Mutations in an antibody Fv against a hemerythrin-like protein

The target was a hemerythrin-like domain-containing protein from Hyphomonadaceae: MIALLETLELEHVAILNTLKAARMAGVHTEAGRELLVNARALIMEHLRKEDEFVYTRMHDDPEAGAVSDQFCDEMRGLAPVLNTFFDKYETSEHASEFSGELGRLLGILQKRITREEFLLYPTVRKAQTAA

The starting Fv, with heavy (HC) and light (LC) chains each numbered sequentially, was: VH: EVQLQQSGPELVQPGASVKISCKTSGYDFTSLFIHWVKQSHGKSLEWIGGIDPERDSASYKQSFKDKATLTVDKSSSTAYMELNSLTSEDSAVYYCATNQFAYWGQGTLVTVSA VL: DILLTQSPAILSVSPGERVSFSCRASQSVMESLHWFQQRINGSPRLLIEYADILASGIPSRFSGSGSGTDFTLTINSVESEDIADYYCQQNLLYPYTFGSGTKLEIK

This is the structural model for those sequences.
């Protein structure tokens, strides 16, 4: 569990940096579209690991279960938004809207990541050491 | 596209129970939690609880743990809230909501008459 | 439970005016504070998520600010369709809580 949480924290940095680079390059460029495809792969694998190895394992924990379920609920709401975003912008067709919409998504992701690292992950670490 | 259609108004007597339905469409039913909210006349919104349809697991505000029961039927993509032992204080509009309150049902008026 | 206090209870303004709604939390909710509009006979409608992010389909005259305990919803130039009750809501911790609401009236 603890090594997994450290991995997830490193992935947060990679996801945010890749998305920011895609925003700078723009989807009117092949480099920007390639960065966006890479970011999609990073995010979807990250979410899968959280669901399988954090939320599912913590669900029945008497101390961490409620917090973990709350973050799971928020994450499930985010996944369709992410998929719709990537489906729309992995081409150059909507390039003029891209920077604004990615800026909004980056804001949500940054705030979610801050909450995970300062509330969820410490709660999970505490539950693991108390057991 | 995402729609939550609630059952119609209920007029009930004190001590009875009522079961409110919330039929969903436009998304994968098990992919989002369903939350329930109470709005009494002239009062603010109060979270009752939420249910994860995938795990069939509910969480409740403490004051509602003995009042409300949340369930789901995956085969009909429908969430339910049952309110028991009704009193006049339970008279309210009840909402279902999903996707962290981005989508709401139309509300169900419950009136408990003396 | 995290108490959300909204002030004032009623705002009465003319069309085109700038109006601000206040929400104060009894403890820090970080940026996990969201704003809703409820028109008469309507369901709540999400306006602002995570303190300052405009929800999809919401007009740009709406904006939010704040973090921790003090939050503000602003309508830059009020329109007649903005007549409604406005609620803040926190999702940092269970139980999720809503503010008492502020009613916006247009002269």
């Amino acid at each position: 569990m603890i090594a997994l949480l450290e991995t997830l924290e490193l992935e947060h940095v990679a996801i945010l940096n890749t998305l920011k680079a895609a925003r700078m390059a723009g989807v009117h460029t092949e480099a920007g579209r390639e960065l966006l495809v890479n970011a999609r792969a990073l995010i979807m694998e990250h979410l899968r690991k959280e669901d399988e190895f954090v939320y599912t394992r913590m669900h029945d924990d008497p101390e961490a279960g409620a917090v973990s379920d709350q973050f799971c609920d928020e994450m499930r709401g985010l996944a369709p938004v992410l998929n719709t975003f990537f489906d729309k912008y992995e081409t150059s067709e909507h390039a003029s809207e891209f920077s604004g919409e990615l800026g909004r998504l980056l804001g949500i992701l940054q705030k979610r990541i801050t909450r995970e690292e300062f509330l969820l992950y410490p709660t999970v670490r505490k539950a693991q050491t108390a057991a | 596209e995402v729609q939550l259609q609630q059952s119609g108004p209920e007029l009930v007597q004190p001590g009875a129970s009522v079961k409110i339905s919330c039929k969903t469409s436009g998304y994968d039913f098990t992919s989002l939690f369903i939350h329930w909210v109470k709005q009494s006349h002239g009062k603010s919104l109060e979270w009752i609880g939420g249910i994860d349809p995938e795990r069939d697991s509910a969480s409740y505000k403490q004051s509602f743990k003995d009042k409300a029961t949340l369930t789901v039927d995956k085969s009909s993509s429908t969430a339910y809230m049952e309110l028991n032992s009704l009193t006049s204080e339970d008279s309210a509009v009840y909402y279902c909501a999903t996707n962290q309150f981005a989508y709401w049902g139309q509300g169900t008026l419950v009136t408990v008459s003396a | 439970d995290i108490l959300l206090t909204q002030s004032p209870a009623i705002l009465s303004v003319s069309p085109g005016e700038r109006v601000s709604f206040s929400c104060r939390a009894s403890q820090s909710v970080m940026e996990s504070l969201h704003w809703f509009q409820q028109r008469i006979n309507g369901s709540p409608r999400l306006l602002i998520e995570y303190a300052d992010i405009l929800a999809s389909g919401i007009p740009s005259r709406f904006s939010g600010s704040g973090s921790g305990t003090d939050f503000t919803l602003t309508i830059n130039s009020v329109e007649s369709e903005d007549i409604a009750d406005y609620y803040c809501q926190q999702n940092l911790l269970y139980p999720y809580t809503f503010g008492s609401g502020t009613k916006l009236e247009i002269k």

Nothing was measured in the lab: the structures were computed, and each effect was judged from the predicted interface.

The first design changed LC Glu31 to Lys and LC Leu54 to Ile. The glutamate had rested against target Lys111, and the leucine had made a backbone hydrogen bond to target Arg104. This variant was predicted to be far less able to bind, and the starting Fv remained the working design. The backbone bond survived, but the new lysine lay beside target Lys111, making charge repulsion the likelier cause.

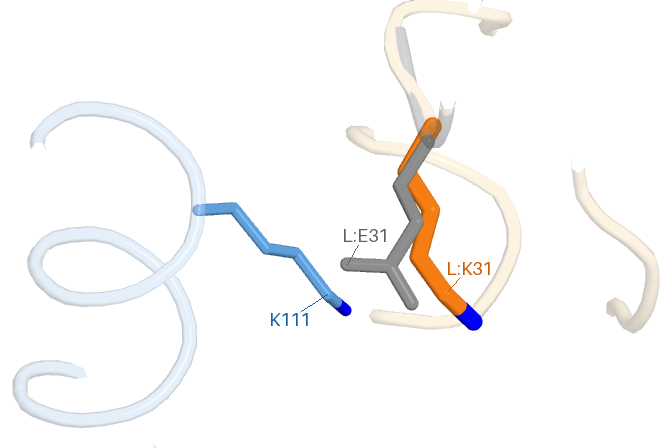
LC Glu31 to Lys beside target Lys111, with the old side chain gray, the new one orange and the target blue. In every panel, a dashed line is a polar contact in that particular model; the description keeps to bonds found in a majority of the models.

Next came HC Phe33 to Tyr, where the ring lay against target Asp73 and Arg76. The prediction was a better binder, and it became the working design. Tyrosine kept both contacts, while HC Arg55 gained a salt bridge to target Asp51 and HC Asn99 a hydrogen bond to target Asp73. The benefit may therefore have been indirect.

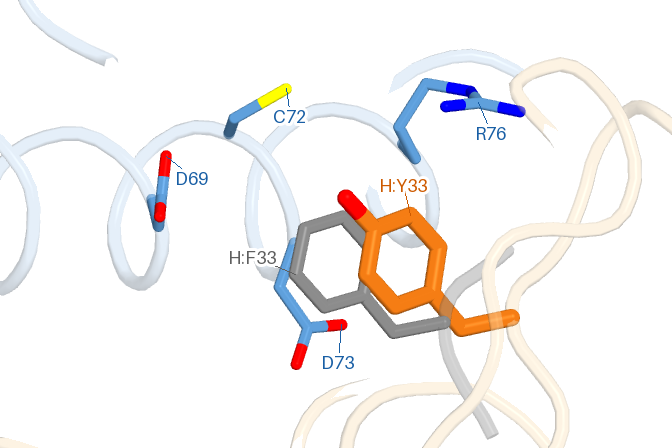
HC Phe33 to Tyr, with target Asp69, Cys72, Asp73 and Arg76.

LC Met30 to Phe replaced a side chain touching target Thr114 and Arg115. The modelled interface was likely better than the working design's, and the mutation was carried forward. The ring lay against target Arg115 and Phe118, whose flat groups probably suit an aromatic partner.

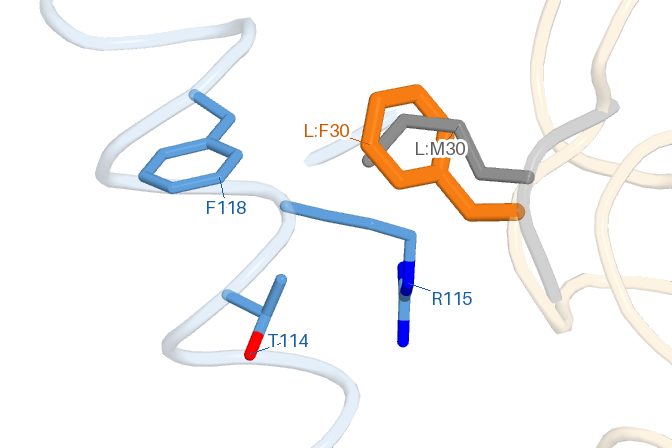
LC Met30 to Phe, with target Thr114, Arg115 and Phe118.

HC His35 to Asn was paired with LC Ala55 to Asp. The histidine had hydrogen-bonded to target Asp73, and the alanine had grazed target Arg104. The pair was expected to leave the Fv far less able to bind and was dropped. No reliable binding arrangement emerged, so there were no new contacts to explain why.

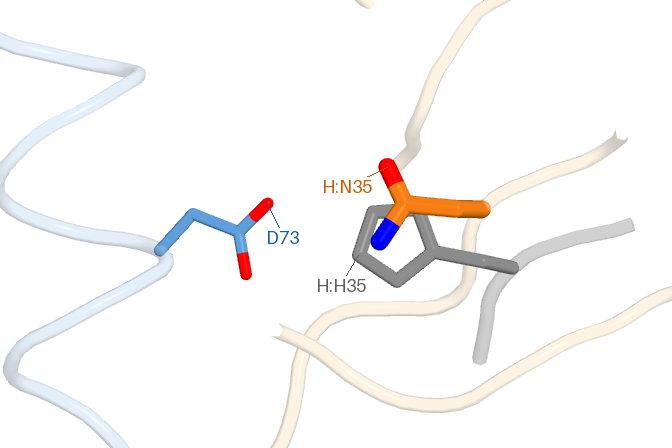
HC His35 to Asn, with target Asp73.

HC Tyr33 to Ala came with HC Arg55 to Lys. The tyrosine had covered target Asp73 and Arg76, while the arginine had bridged to target Asp51, close to the like charge of target Arg76. The computed result was a much worse binder, which was set aside. Lysine kept the salt bridge, but alanine scarcely reached target Asp73, suggesting that the missing ring mattered more.

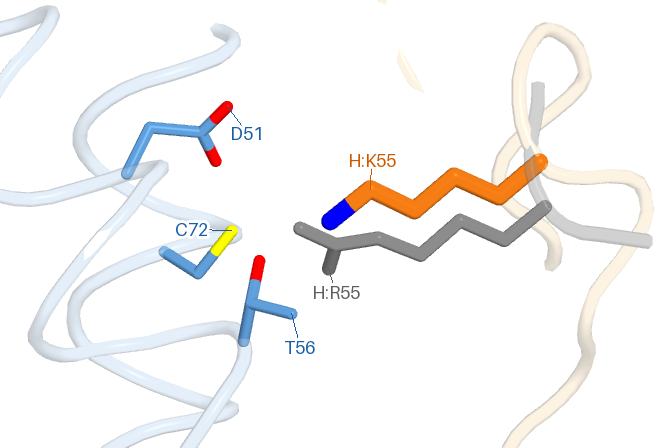
HC Arg55 to Lys, with target Asp51, Thr56 and Cys72.

LC Glu31 to Asp and LC Asp52 to Glu altered two neighbours of target Lys111, the first resting against it and the second forming a salt bridge. The predicted interface fell far below the working design's, and neither was kept. Both new acids bridged to the lysine, but backbone hydrogen bonds from LC Tyr50 to that residue and from HC Thr30 to target Arg76 disappeared. Side-chain length seemed to matter even with charge conserved.

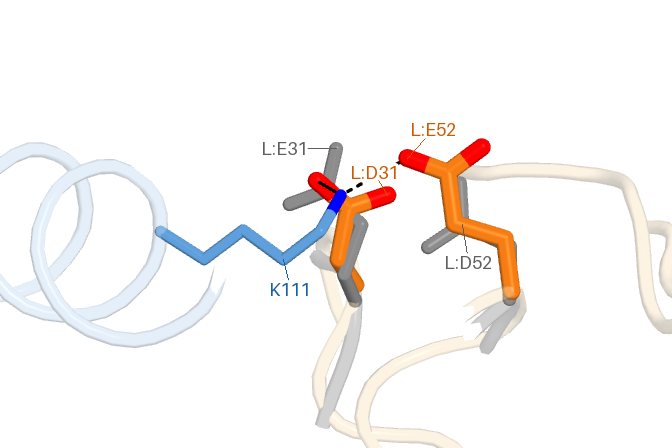
LC Glu31 to Asp and LC Asp52 to Glu, with target Lys111.

LC Leu93 to Asn changed a residue that only brushed target Val67 and Gln70. The variant was predicted to bind about as well and was not adopted. Asparagine just reached target Gln70, so the position appeared peripheral.

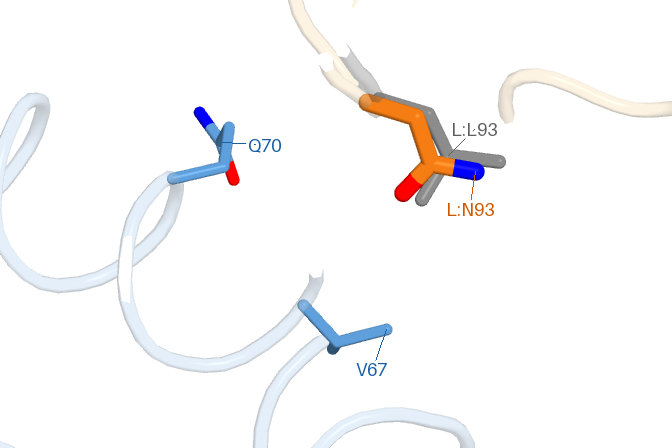
LC Leu93 to Asn, with target Val67 and Gln70.

HC Ser31 to Tyr enlarged a residue that made a backbone hydrogen bond to target Arg76. Predicted binding was essentially unchanged, and serine stayed. Tyrosine kept the bond and leaned on target Arg76, Ala79 and Pro80, but contacts lost by HC Thr30 and HC Asn99 may have offset that gain.

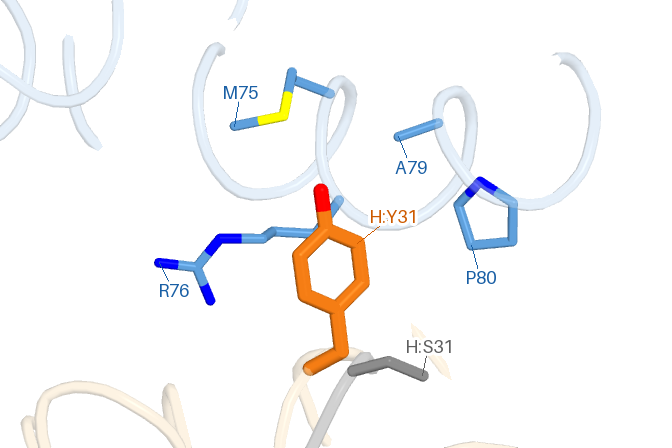
HC Ser31 to Tyr, with target Met75, Arg76, Ala79 and Pro80.

HC Asn99 to Leu was combined with LC Ser32 to Ala. The asparagine had hydrogen-bonded to target Asp73 and touched target Gly77, and the serine had hydrogen-bonded to target Arg115. The modelled interface was likely equal to that of the working design, which was retained. Those bonds vanished, though leucine still met the glycine. New contacts from HC Tyr33 to target Asp69 and Cys72 perhaps compensated.

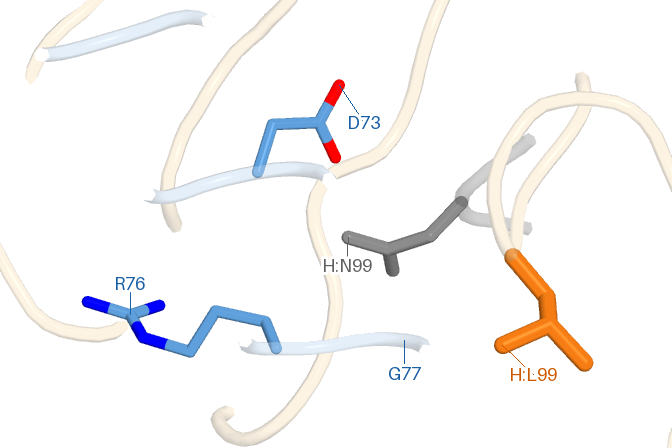
HC Asn99 to Leu, with target Asp73, Arg76 and Gly77.

LC Phe30 to Arg replaced the ring lying against target Arg115 and Phe118. This Fv was expected to be far less able to bind and was discarded. The new arginine touched target Phe118 but not target Arg115, plausibly because the two positive charges avoided each other.

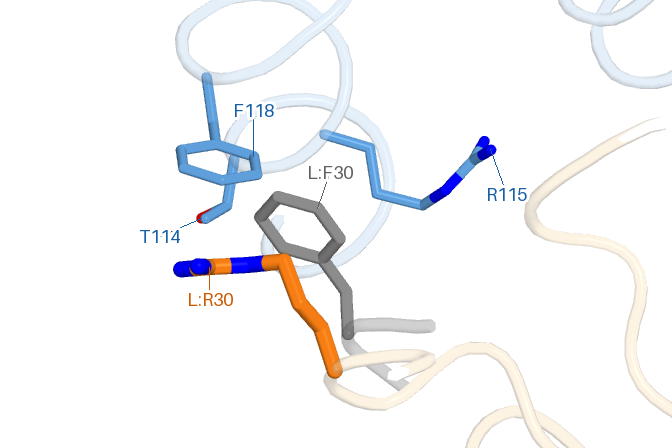
LC Phe30 to Arg, with target Thr114, Arg115 and Phe118.

Another design joined HC Tyr33 to Gly with HC Asn99 to Pro. Both old residues had contacted target Asp73, the tyrosine also meeting target Arg76 and the asparagine target Gly77. The prediction was a worse binder, and the working design stood. Proline stayed against target Gly77, whereas HC Gly33 made no lasting contact. The lost ring was again suspect, although its effect was not isolated.

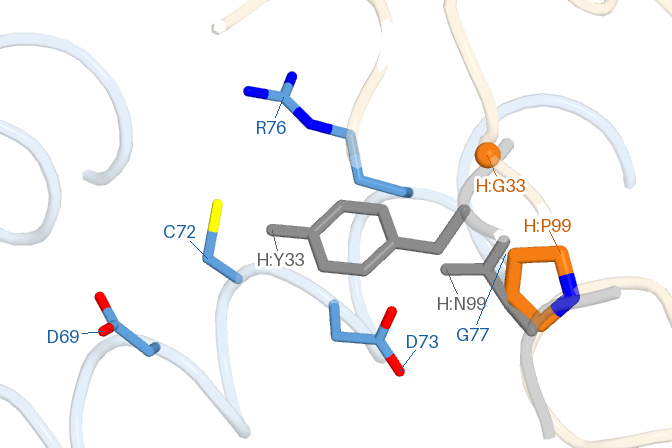
HC Asn99 to Pro and HC Tyr33 to Gly, with target Asp69, Cys72, Asp73, Arg76 and Gly77.

LC Leu92 to Trp changed a side chain nestled against target Arg115 and Leu119. The computed interface was far poorer than the working design's, so leucine stayed. Tryptophan kept both contacts and added backbone hydrogen bonds, but LC Phe30 came off target Arg115, HC Tyr33 came off target Arg76, and LC Tyr50 lost its packing against target Glu74. The extra bulk may have shifted the whole fit.

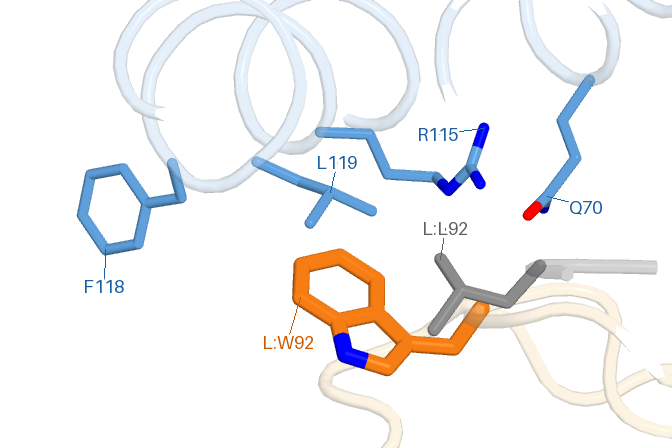
LC Leu92 to Trp, with target Gln70, Arg115, Phe118 and Leu119.

LC Ala55 to Trp accompanied LC Tyr94 to His. The alanine had skimmed target Arg104, while the tyrosine had lain against target Asp69 and Gln70 and hydrogen-bonded to target Asp73. The variant was predicted to be less able to bind and was dropped. Tryptophan found no stable contact, and histidine kept only target Gln70. Its shorter reach may explain the loss, though either mutation could have contributed.

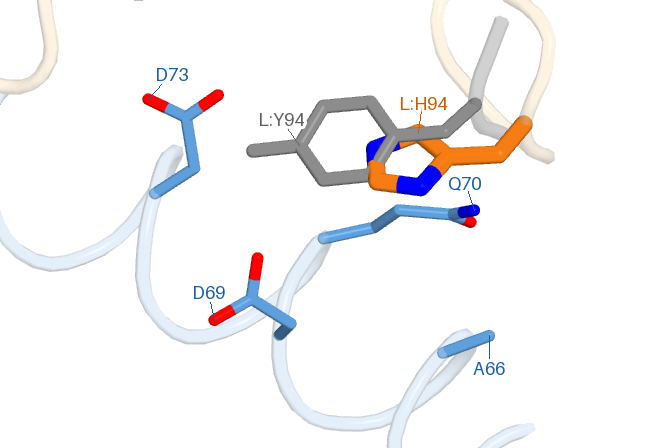
LC Tyr94 to His, with target Ala66, Asp69, Gln70 and Asp73.

LC Phe30 to Leu returned to the ring beside target Arg115 and Phe118. The modelled result was a much worse binder, and phenylalanine stayed. Leucine only grazed target Arg115 and missed target Phe118, suggesting that hydrophobicity could not replace the ring's reach and flat face.

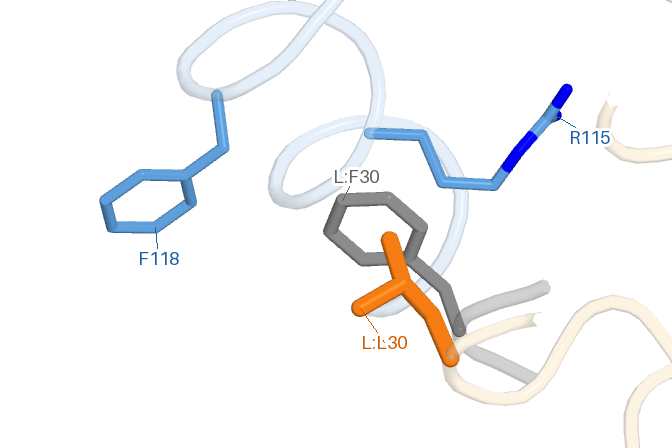
LC Phe30 to Leu, with target Arg115 and Phe118.

HC Phe29 to Tyr was tried with HC Asn99 to Pro. The phenylalanine had made no consistent target contact, while the asparagine had hydrogen-bonded to target Asp73 and touched target Gly77. The predicted interface was likely better than the working design's, and both mutations were carried forward. HC Tyr29 reached target Pro80, the new proline sat against target Asp73 and Gly77, and HC Tyr33 gained packing against target Asp69 and Cys72, with a hydrogen bond to the aspartate. A closer fit along this helix probably outweighed the lost hydrogen bonds, but neither mutation could be credited alone.

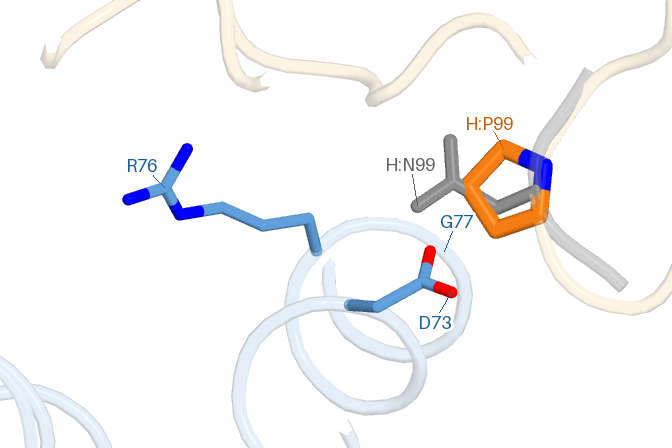
HC Asn99 to Pro, with target Asp73, Arg76 and Gly77.

HC Tyr29 to Ile came with HC Ser57 to Thr. The tyrosine had rested on target Pro80, and the serine had brushed target His59. The pair was expected to leave the Fv far less able to bind and was not kept. Threonine behaved much like serine, but isoleucine made no lasting contact, and HC Tyr33 let go of target Asp69. Losing the ring seemed the likelier cause.

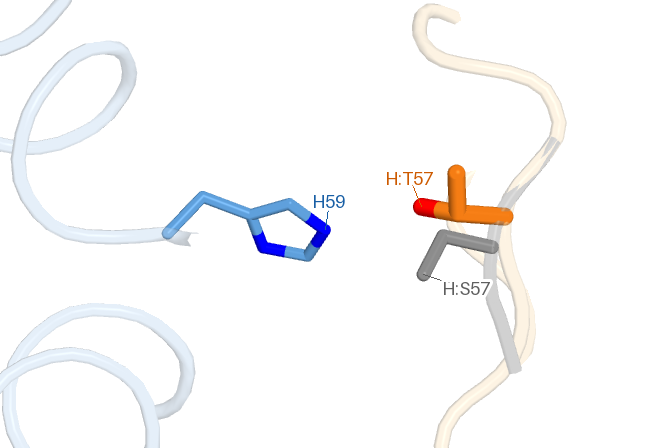
HC Ser57 to Thr, with target His59.

The best design overall carried HC Phe29 to Tyr, HC Phe33 to Tyr, HC Asn99 to Pro and LC Met30 to Phe. Its interface was modelled with confidence and predicted to be far better than the starting one.

Its sequence was: VH: EVQLQQSGPELVQPGASVKISCKTSGYDYTSLYIHWVKQSHGKSLEWIGGIDPERDSASYKQSFKDKATLTVDKSSSTAYMELNSLTSEDSAVYYCATPQFAYWGQGTLVTVSA VL: DILLTQSPAILSVSPGERVSFSCRASQSVFESLHWFQQRINGSPRLLIEYADILASGIPSRFSGSGSGTDFTLTINSVESEDIADYYCQQNLLYPYTFGSGTKLEIK

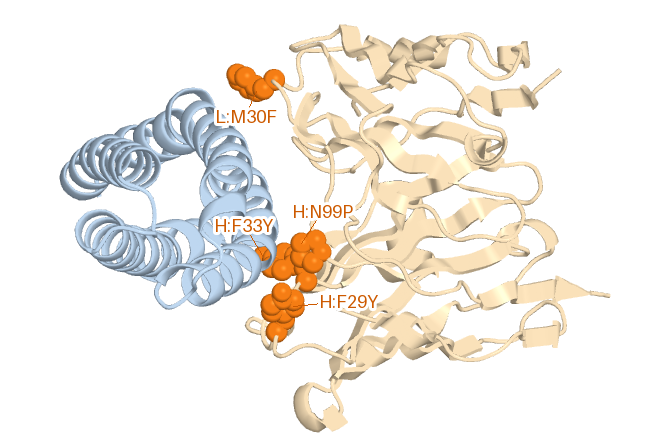
The final complex, with the target pale blue, the Fv pale orange and the mutated side chains as orange spheres.

The predictions favored aromatic rings against the target's helices: HC Tyr33 across target Asp69, Cys72, Asp73 and Arg76, LC Phe30 against target Arg115 and Phe118, and probably LC Tyr94 beside target Asp69 and Gln70. HC Tyr29 and HC Pro99 were favored as a pair, covering target Pro80, Asp73 and Gly77. The best model also kept HC His35 hydrogen-bonded to target Asp73 and met the target's positive charges with acids: HC Asp52 at target Arg76, LC Glu49 at target Arg104, and LC Glu31 and LC Asp52 at target Lys111. The predictions argued against arginine or leucine at LC 30 and tryptophan in place of LC Leu92. Less certainly, since these came in paired mutations, they disfavored small residues at HC 33, isoleucine at HC 29, asparagine at HC 35, and a positive charge or resized acids beside target Lys111.